# Nanobody mutations at a helical face of a phage tail assembly protein

The nanobody covered a largely helical surface of a phage tail assembly protein from Phyllobacteriaceae. Hydrophobic side chains filled much of this surface, with acidic residues and a loop along its edges. All structures and effects here were predicted by computer, and none was confirmed by experiment.

Target sequence: MRFDLRSPINRDDIHINTVVLRKPTLADRIALAKGFAGIEPTEDAKQGREMAVAMVARLCDLPPAAVRSMAIGDFRLITEAAIAALEGGNSNA

Starting nanobody: QVQLQESGGGLVQAGGSLRLSCAVSGITKGIILQYWYRQAPGKQRELVAIILVGGITIYADSAKGRFTISRDNTKNTVYLQMDNLKPEDTAVYYCNANTPFGSYWGQGTQVTVSS

A model of the two together, with the target as the first chain:
Amino acid sequence: MRFDLRSPINRDDIHINTVVLRKPTLADRIALAKGFAGIEPTEDAKQGREMAVAMVARLCDLPPAAVRSMAIGDFRLITEAAIAALEGGNSNA
Amino acid sequence: QVQLQESGGGLVQAGGSLRLSCAVSGITKGIILQYWYRQAPGKQRELVAIILVGGITIYADSAKGRFTISRDNTKNTVYLQMDNLKPEDTAVYYCNANTPFGSYWGQGTQVTVSS
């Protein structure tokens, strides 16, 4: 799934206008689950935000720092698509 | 406005079963984790079970083998099936939904297990 960023990511030697969200593999699901295991919940959004950064970074093949630099609107849309992709895989197992 | 509503609590004899529900409204997308916690009088809140986006589940040692967390995405509802209940399971049970933009708690439902 392809996303044209409304606000391109510009880092020193990285310039990104477009992000491609891959279809999750079993390996992707296992790696994300291991990264989430043992995380203690918090009363703020920090935990959910860092988990979303990890999901997007892995499924879009981006450094986490690039994901953190996304404009909030781009990040929200891509995060929602990543969640939908992860949820859809379980319904058709 | 995001609301979580727990239901299904009550009084049950030891060895019995209950099924708790947590219905989420005001959010249908972006939930990354959902939790069940419990708090007994005079004790700290403790984790019971977690369900992650994608359906992976994690249980506290006290819940393993007796409790099952599950999710119905069509109803946006999380369940906690509690079997072989013990008096030590007596507590207020809370659900939580965690998103990139907020962490939301329900009001709690009382579970009382009589000996």
């Amino acid at each position: 799934m392809r996303f044209d960023l409304r606000s391109p990511i510009n880092r020193d030697d990285i310039h990104i206008n477009t992000v491609v969200l891959r279809k999750p593999t079993l390996a992707d699901r296992i790696a994300l689950a291991k990264g989430f295991a043992g995380i203690e919940p918090t009363e703020d959004a920090k935990q959910g935000r860092e988990m979303a950064v990890a999901m997007v970074a892995r499924l879009c093949d981006l450094p986490p720092a690039a994901v953190r630099s996304m404009a909030i609107g781009d990040f929200r849309l891509i995060t929602e698509a990543a969640i939908a992709a992860l949820e859809g895989g379980n319904s058709n197992a | 406005q995001v609301q979580l509503q727990e239901s299904g609590g009550g009084l049950v004899q030891a060895g019995g079963s209950l099924r708790l529900s947590c219905a989420v409204s005001g959010i249908t997308k972006g939930i990354i984790l959902q939790y069940w916690y419990r708090q007994a009088p005079g004790k700290q809140r403790e984790l019971v079970a977690i369900i992650l986006v994608g359906g992976i589940t994690i249980y506290a040692d006290s819940a393993k083998g007796r409790f099952t967390i599950s999710r119905d995405n069509t109803k946006n509802t999380v369940y906690l099936q509690m079997d072989n209940l013990k008096p030590e399971d007596t507590a207020v049970y809370y659900c939580n939904a965690n998103t990139p933009f907020g962490s939301y708690w329900g009001q709690g439902t009382q579970v009382t297990v009589s000996s």

Numbering runs sequentially along each chain and follows no antibody scheme. Each mutant was compared with its parent, the best design up to that point.

## CDR1 and CDR2 against the helices

The first mutant had leucine in place of Val53, a CDR2 residue resting against the target's Ile83, Leu86 and Glu87. The mutation was predicted to be neutral, and valine stayed. Leucine met the same partners, so its extra carbon apparently added little.

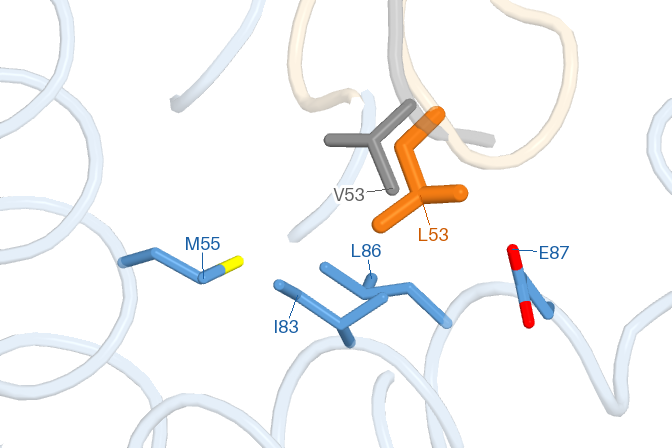
Leucine (orange) in place of Val53 (gray), with the target's Met55, Ile83, Leu86 and Glu87 in blue. Only one of the repeated predictions is pictured each time, with dashes for its possible hydrogen bonds; the text goes by what most predictions agree on, which may be fewer bonds.

In CDR1, leucine was tried in place of Ile32, which lay against the target's Met51, Met55 and Ile83. Computed binding held level, so isoleucine remained. Leucine kept those contacts and also reached Gly48 and Ala52, a wider footprint that brought no evident advantage.

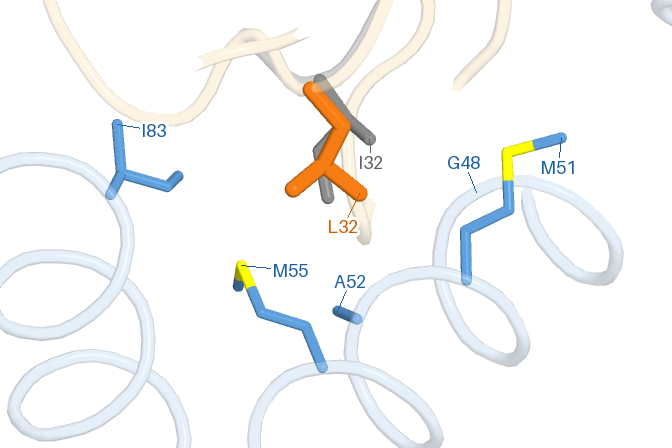
Leucine in place of Ile32, with target Gly48, Met51, Ala52, Met55 and Ile83.

Next came leucine in place of Gly54, whose backbone hydrogen-bonded to the target's Glu87. This mutant performed like the parent in silico and was set aside. The nanobody shifted, and the new side chain lay against target Leu32, Ala33, Phe36 and Leu86. That packing may have just offset the lost hydrogen bond.

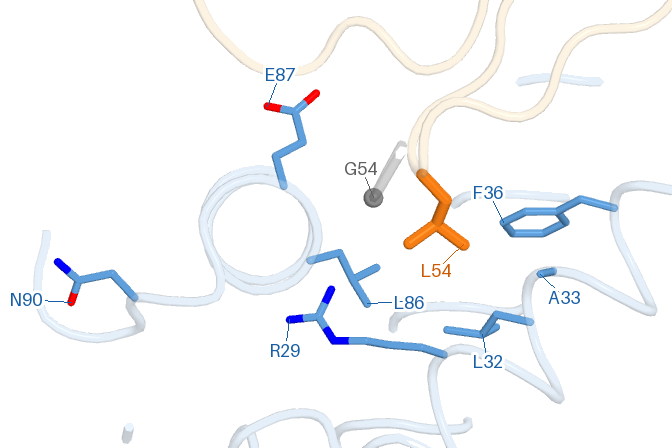
Leucine in place of Gly54, with target Leu32, Ala33, Phe36, Leu86 and Glu87.

Arginine in place of Gly54 altered the same site beside Glu87. Predicted affinity decreased, and glycine was retained. The complex could not be modelled reliably, so any reason is tentative, but a positive charge may have been awkward near the target's Arg29 and Leu86.

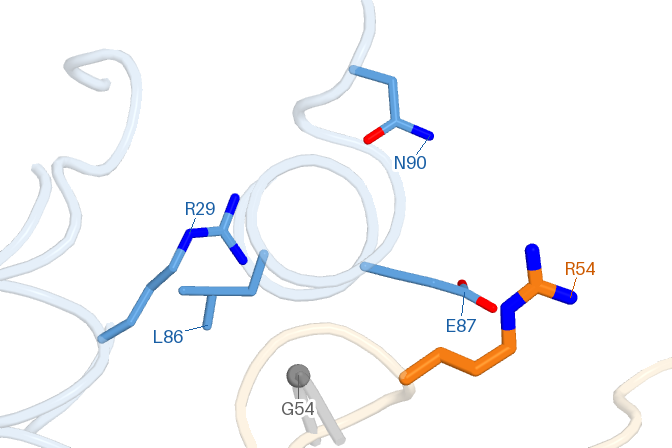
Arginine in place of Gly54, with target Arg29, Leu86, Glu87 and Asn90.

## The surface around target Gly48

CDR3 received alanine in place of Pro100, which sat against the target's Gly48 and Ala52. Computed binding went up sharply, and this mutant became the parent. Alanine only grazed target Ala45, Gly48, Arg49, Ala52 and Phe75. Elsewhere, binder Asn98 settled against Gly48, and the target's Met55 exchanged Ile32 for Val53 as its partner. Removing the rigid proline ring probably let the loop seat better against the helix.

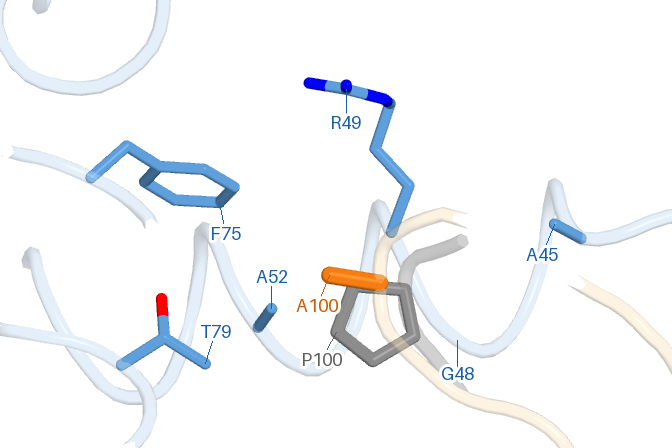
Alanine in place of Pro100, with target Ala45, Gly48, Arg49, Ala52 and Phe75.

Arginine was then put in place of Leu33, a CDR1 residue that now touched the target's Phe36 and Gln47. Predicted affinity was about unchanged, and the mutation was dropped. Arginine hydrogen-bonded to Gln47 and leaned on Met51, while binder Tyr35 lost its own bond to Gln47. One polar contact seems to have replaced another.

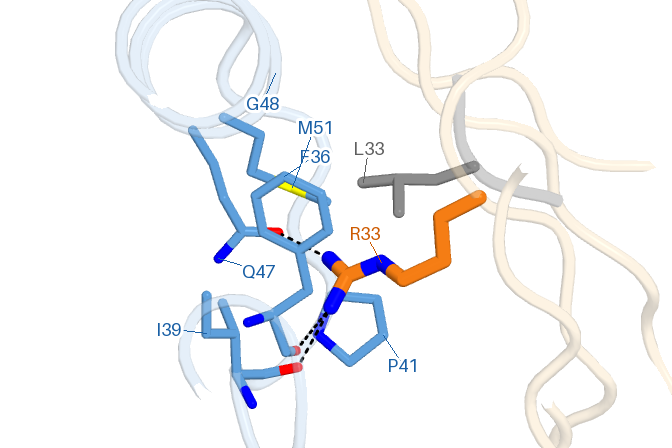
Arginine in place of Leu33, with target Phe36, Gln47 and Met51.

Another mutant carried lysine in place of Leu33, the same neighbour of Phe36 and Gln47. It underperformed in silico, leaving leucine in place. Lysine also reached Met51 but made no hydrogen bond to Gln47, so it may have paid for a partly buried charge without the compensation that arginine found.

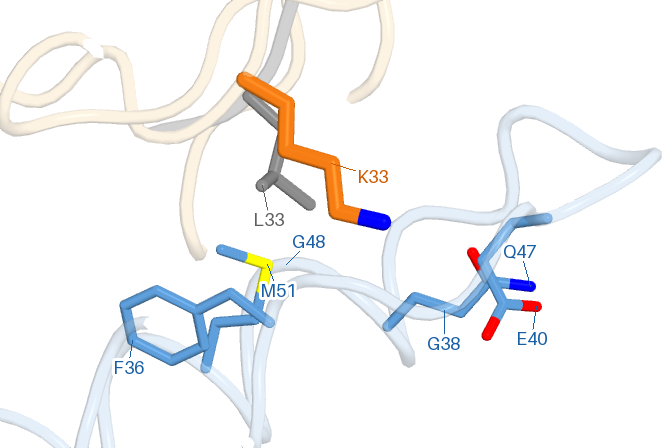
Lysine in place of Leu33, with target Phe36, Gln47 and Met51.

## The flanks of the interface

Tryptophan went in place of Phe101, whose ring nestled among the target's Ile72, Phe75 and Arg76. The mutation was predicted to be deleterious and was discarded. Tryptophan kept Phe75 and Arg76 but lost Ile72, and the bond from binder Tyr35 to Gln47 disappeared. The larger ring perhaps fitted poorly and disturbed more distant contacts.

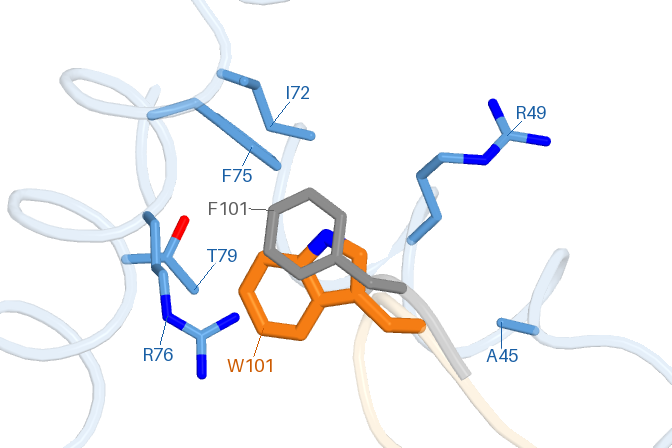
Tryptophan in place of Phe101, with target Ile72, Phe75 and Arg76.

Leucine in place of Ile31 changed a CDR1 residue that only brushed the target's Ile83. Computed binding hardly moved, and the parent stood. Leucine was equally peripheral. Binder Arg45 gained a salt bridge to target Glu40 while Tyr35 lost its bond to Gln47, changes that may have cancelled.

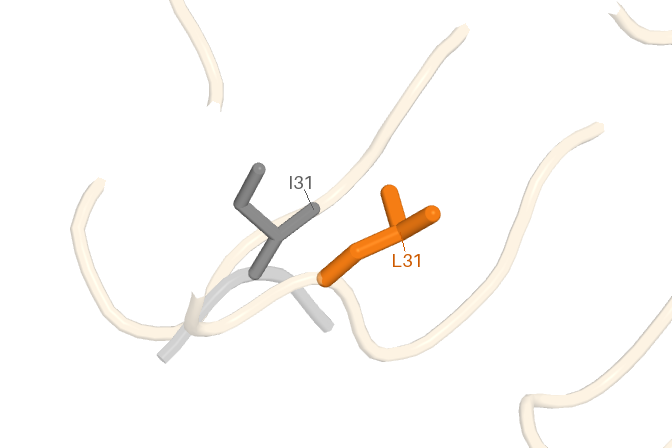
Leucine in place of Ile31, with no target residue near enough to show.

Back in CDR2, aspartate was placed instead of Gly54, which by then only skimmed the target's Arg29, Leu86 and Glu87. Predicted affinity decreased steeply, so glycine stayed. Aspartate did form a salt bridge with Arg29, but binder Val53 lost Met55 and Asn98 lost its hold on Gly48. Since leucine had been tolerated and neither charged residue was, charge seems a likelier problem here than size.

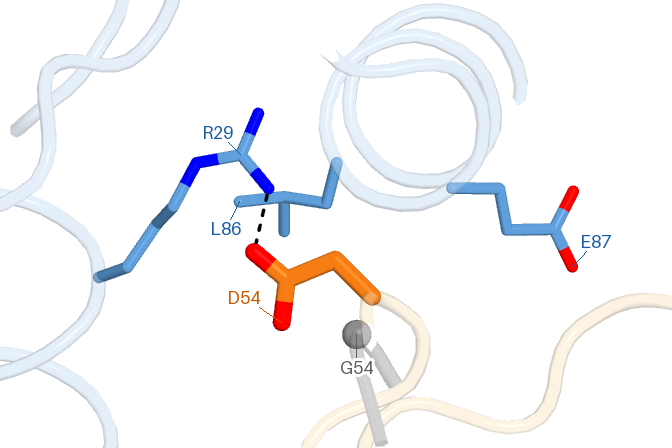
Aspartate in place of Gly54, with target Arg29, Leu86 and Glu87.

Asparagine in place of Thr99 tested a CDR3 position at the fringe of the target's Ala45, Gly48 and Arg49. The effect was predicted to be neutral, and threonine was kept. Asparagine touched them just as lightly, and neighbouring Asn98 lost its contacts with Gly48 at no apparent cost.

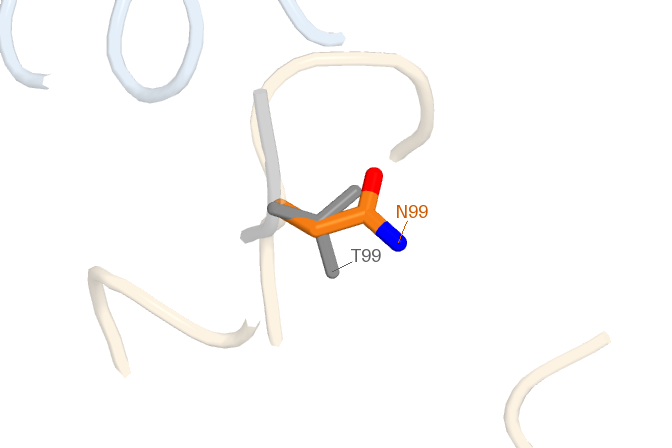
Asparagine in place of Thr99, with no target residue in drawing range.

## Target Phe36 and the Met51 patch

Lysine was introduced in place of Ile58, a CDR2 residue then leaning on the target's Phe36. The mutant outperformed its parent in silico and replaced it. Lysine preserved the Phe36 contact and added hydrogen bonds to the backbone of Ala37 and Ile39. Its carbon chain could cover the ring while its amino group reached the carbonyls where the helix ends, which likely explains the gain.

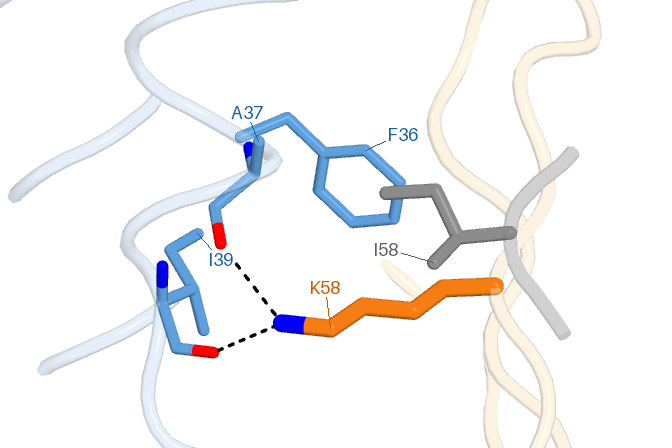
Lysine in place of Ile58, with target Phe36, Ala37 and Ile39.

Leucine in place of Ile32 was tried again in this parent, where isoleucine touched the target's Gly48, Met51, Ala52 and Ile83. This time computed binding went down, and the mutation was rejected. Leucine added Met55, but binder Leu33 and Lys58 both came away from Phe36. A once harmless change of shape may have become costly after the surrounding contacts had rearranged.

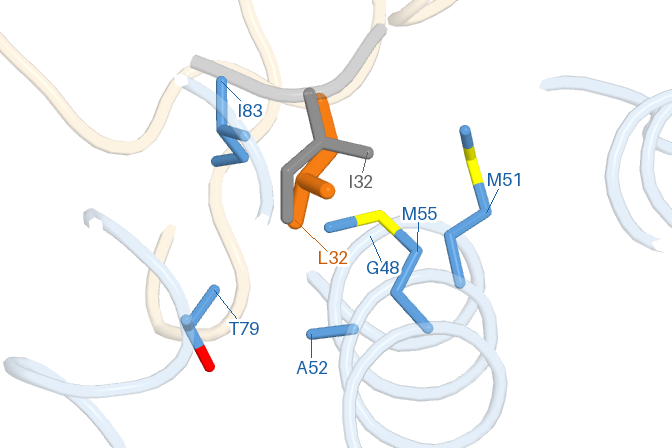
Leucine in place of Ile32, with target Gly48, Met51, Ala52, Met55 and Ile83.

Threonine in place of Ile32 put a smaller, polar residue on that same patch. It was predicted to be strongly deleterious and was not kept. Threonine held Gly48 and Met51 but lost Ala52 and Ile83, and Leu33 and Lys58 again left Phe36. It probably underfilled the site while bringing a hydroxyl into hydrophobic surroundings.

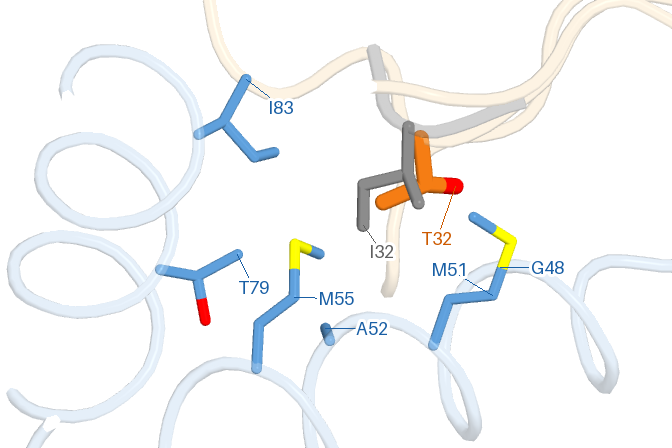
Threonine in place of Ile32, with target Gly48, Met51, Ala52 and Ile83.

Methionine in place of Lys58 removed the charge from the residue that covered target Phe36 and bonded to the Ala37 and Ile39 backbone. Predicted affinity decreased, so lysine remained. Methionine touched Phe36 and Ala37 but could not donate those hydrogen bonds. Together with the isoleucine comparison, this pointed to the amino group as the useful feature.

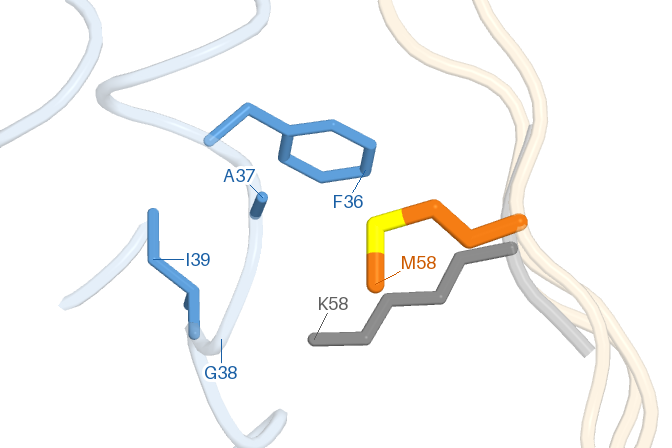
Methionine in place of Lys58, with target Phe36, Ala37 and Ile39.

## CDR3 near target Ala45 and Gly48

Glycine was tried in place of Thr99, which lay just within reach of the target's Gly48 and Arg49. The mutant underperformed in silico, and threonine stayed. Glycine was similarly marginal, and binder Asn98 drew back from Gly48. The contacts do not explain the drop, because the neutral asparagine mutant also lost that packing. Glycine may simply have made the loop too flexible.

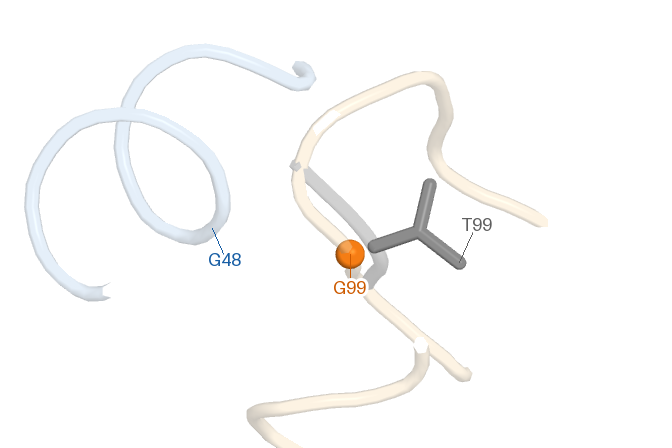
Glycine in place of Thr99, with target Gly48.

Asparagine in place of Gly102 added a side chain where there had been no consistent target contact. The mutation was predicted to be beneficial and was carried forward. Asparagine only brushed the target's Ala45, but binder Asn98 switched its hydrogen bond from the backbone of Gly48 to that of Asp44. The benefit was therefore probably indirect, arising from the loop's shape.

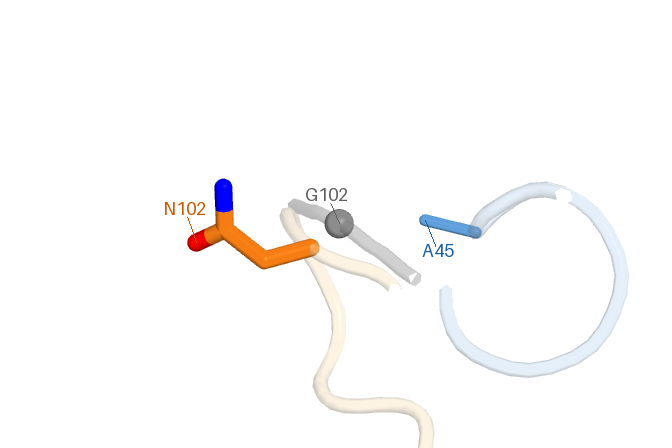
Asparagine in place of Gly102, with target Ala45.

## The interface as a whole

The best design combined Lys58, Ala100 and Asn102. It far outperformed the starting nanobody in silico, and its interface was modelled with confidence.

Final nanobody: QVQLQESGGGLVQAGGSLRLSCAVSGITKGIILQYWYRQAPGKQRELVAIILVGGITKYADSAKGRFTISRDNTKNTVYLQMDNLKPEDTAVYYCNANTAFNSYWGQGTQVTVSS

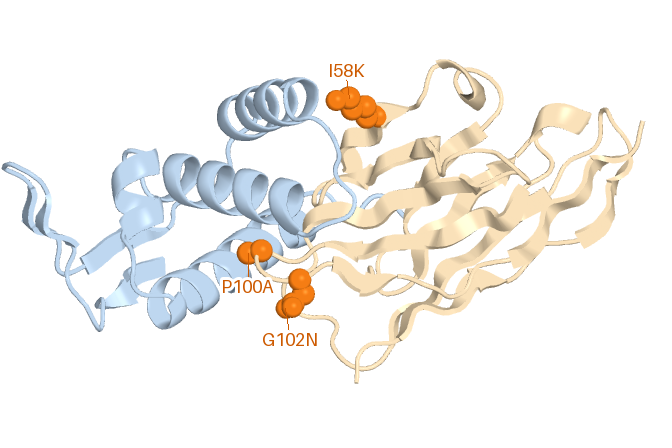
The final complex, with the target pale blue, the nanobody pale orange and the mutated side chains as orange spheres.

The predictions favored aliphatic side chains against the target's hydrophobic helical face: isoleucine at binder position 32 for Ala52, Met55 and Ile83, and valine or leucine at 53 for Ile83 and Leu86. Target Phe36 was covered by binder Leu33, Ile50, Leu52, Ile56 and Lys58, with the lysine also bonding to nearby backbone. Binder Tyr35, Tyr37, Asn98 and Ser103 supplied hydrogen bonds along the target's stretch from Thr42 to Gln47.

In CDR3, the predictions preferred alanine to proline at 100, phenylalanine to tryptophan at 101 against target Ile72, Phe75 and Arg76, and a small polar side chain to glycine at 99 and 102. They argued against threonine at 32, leucine there in the later parent, lysine at 33, a purely hydrophobic residue at 58, and either charge at 54, even where a salt bridge could form.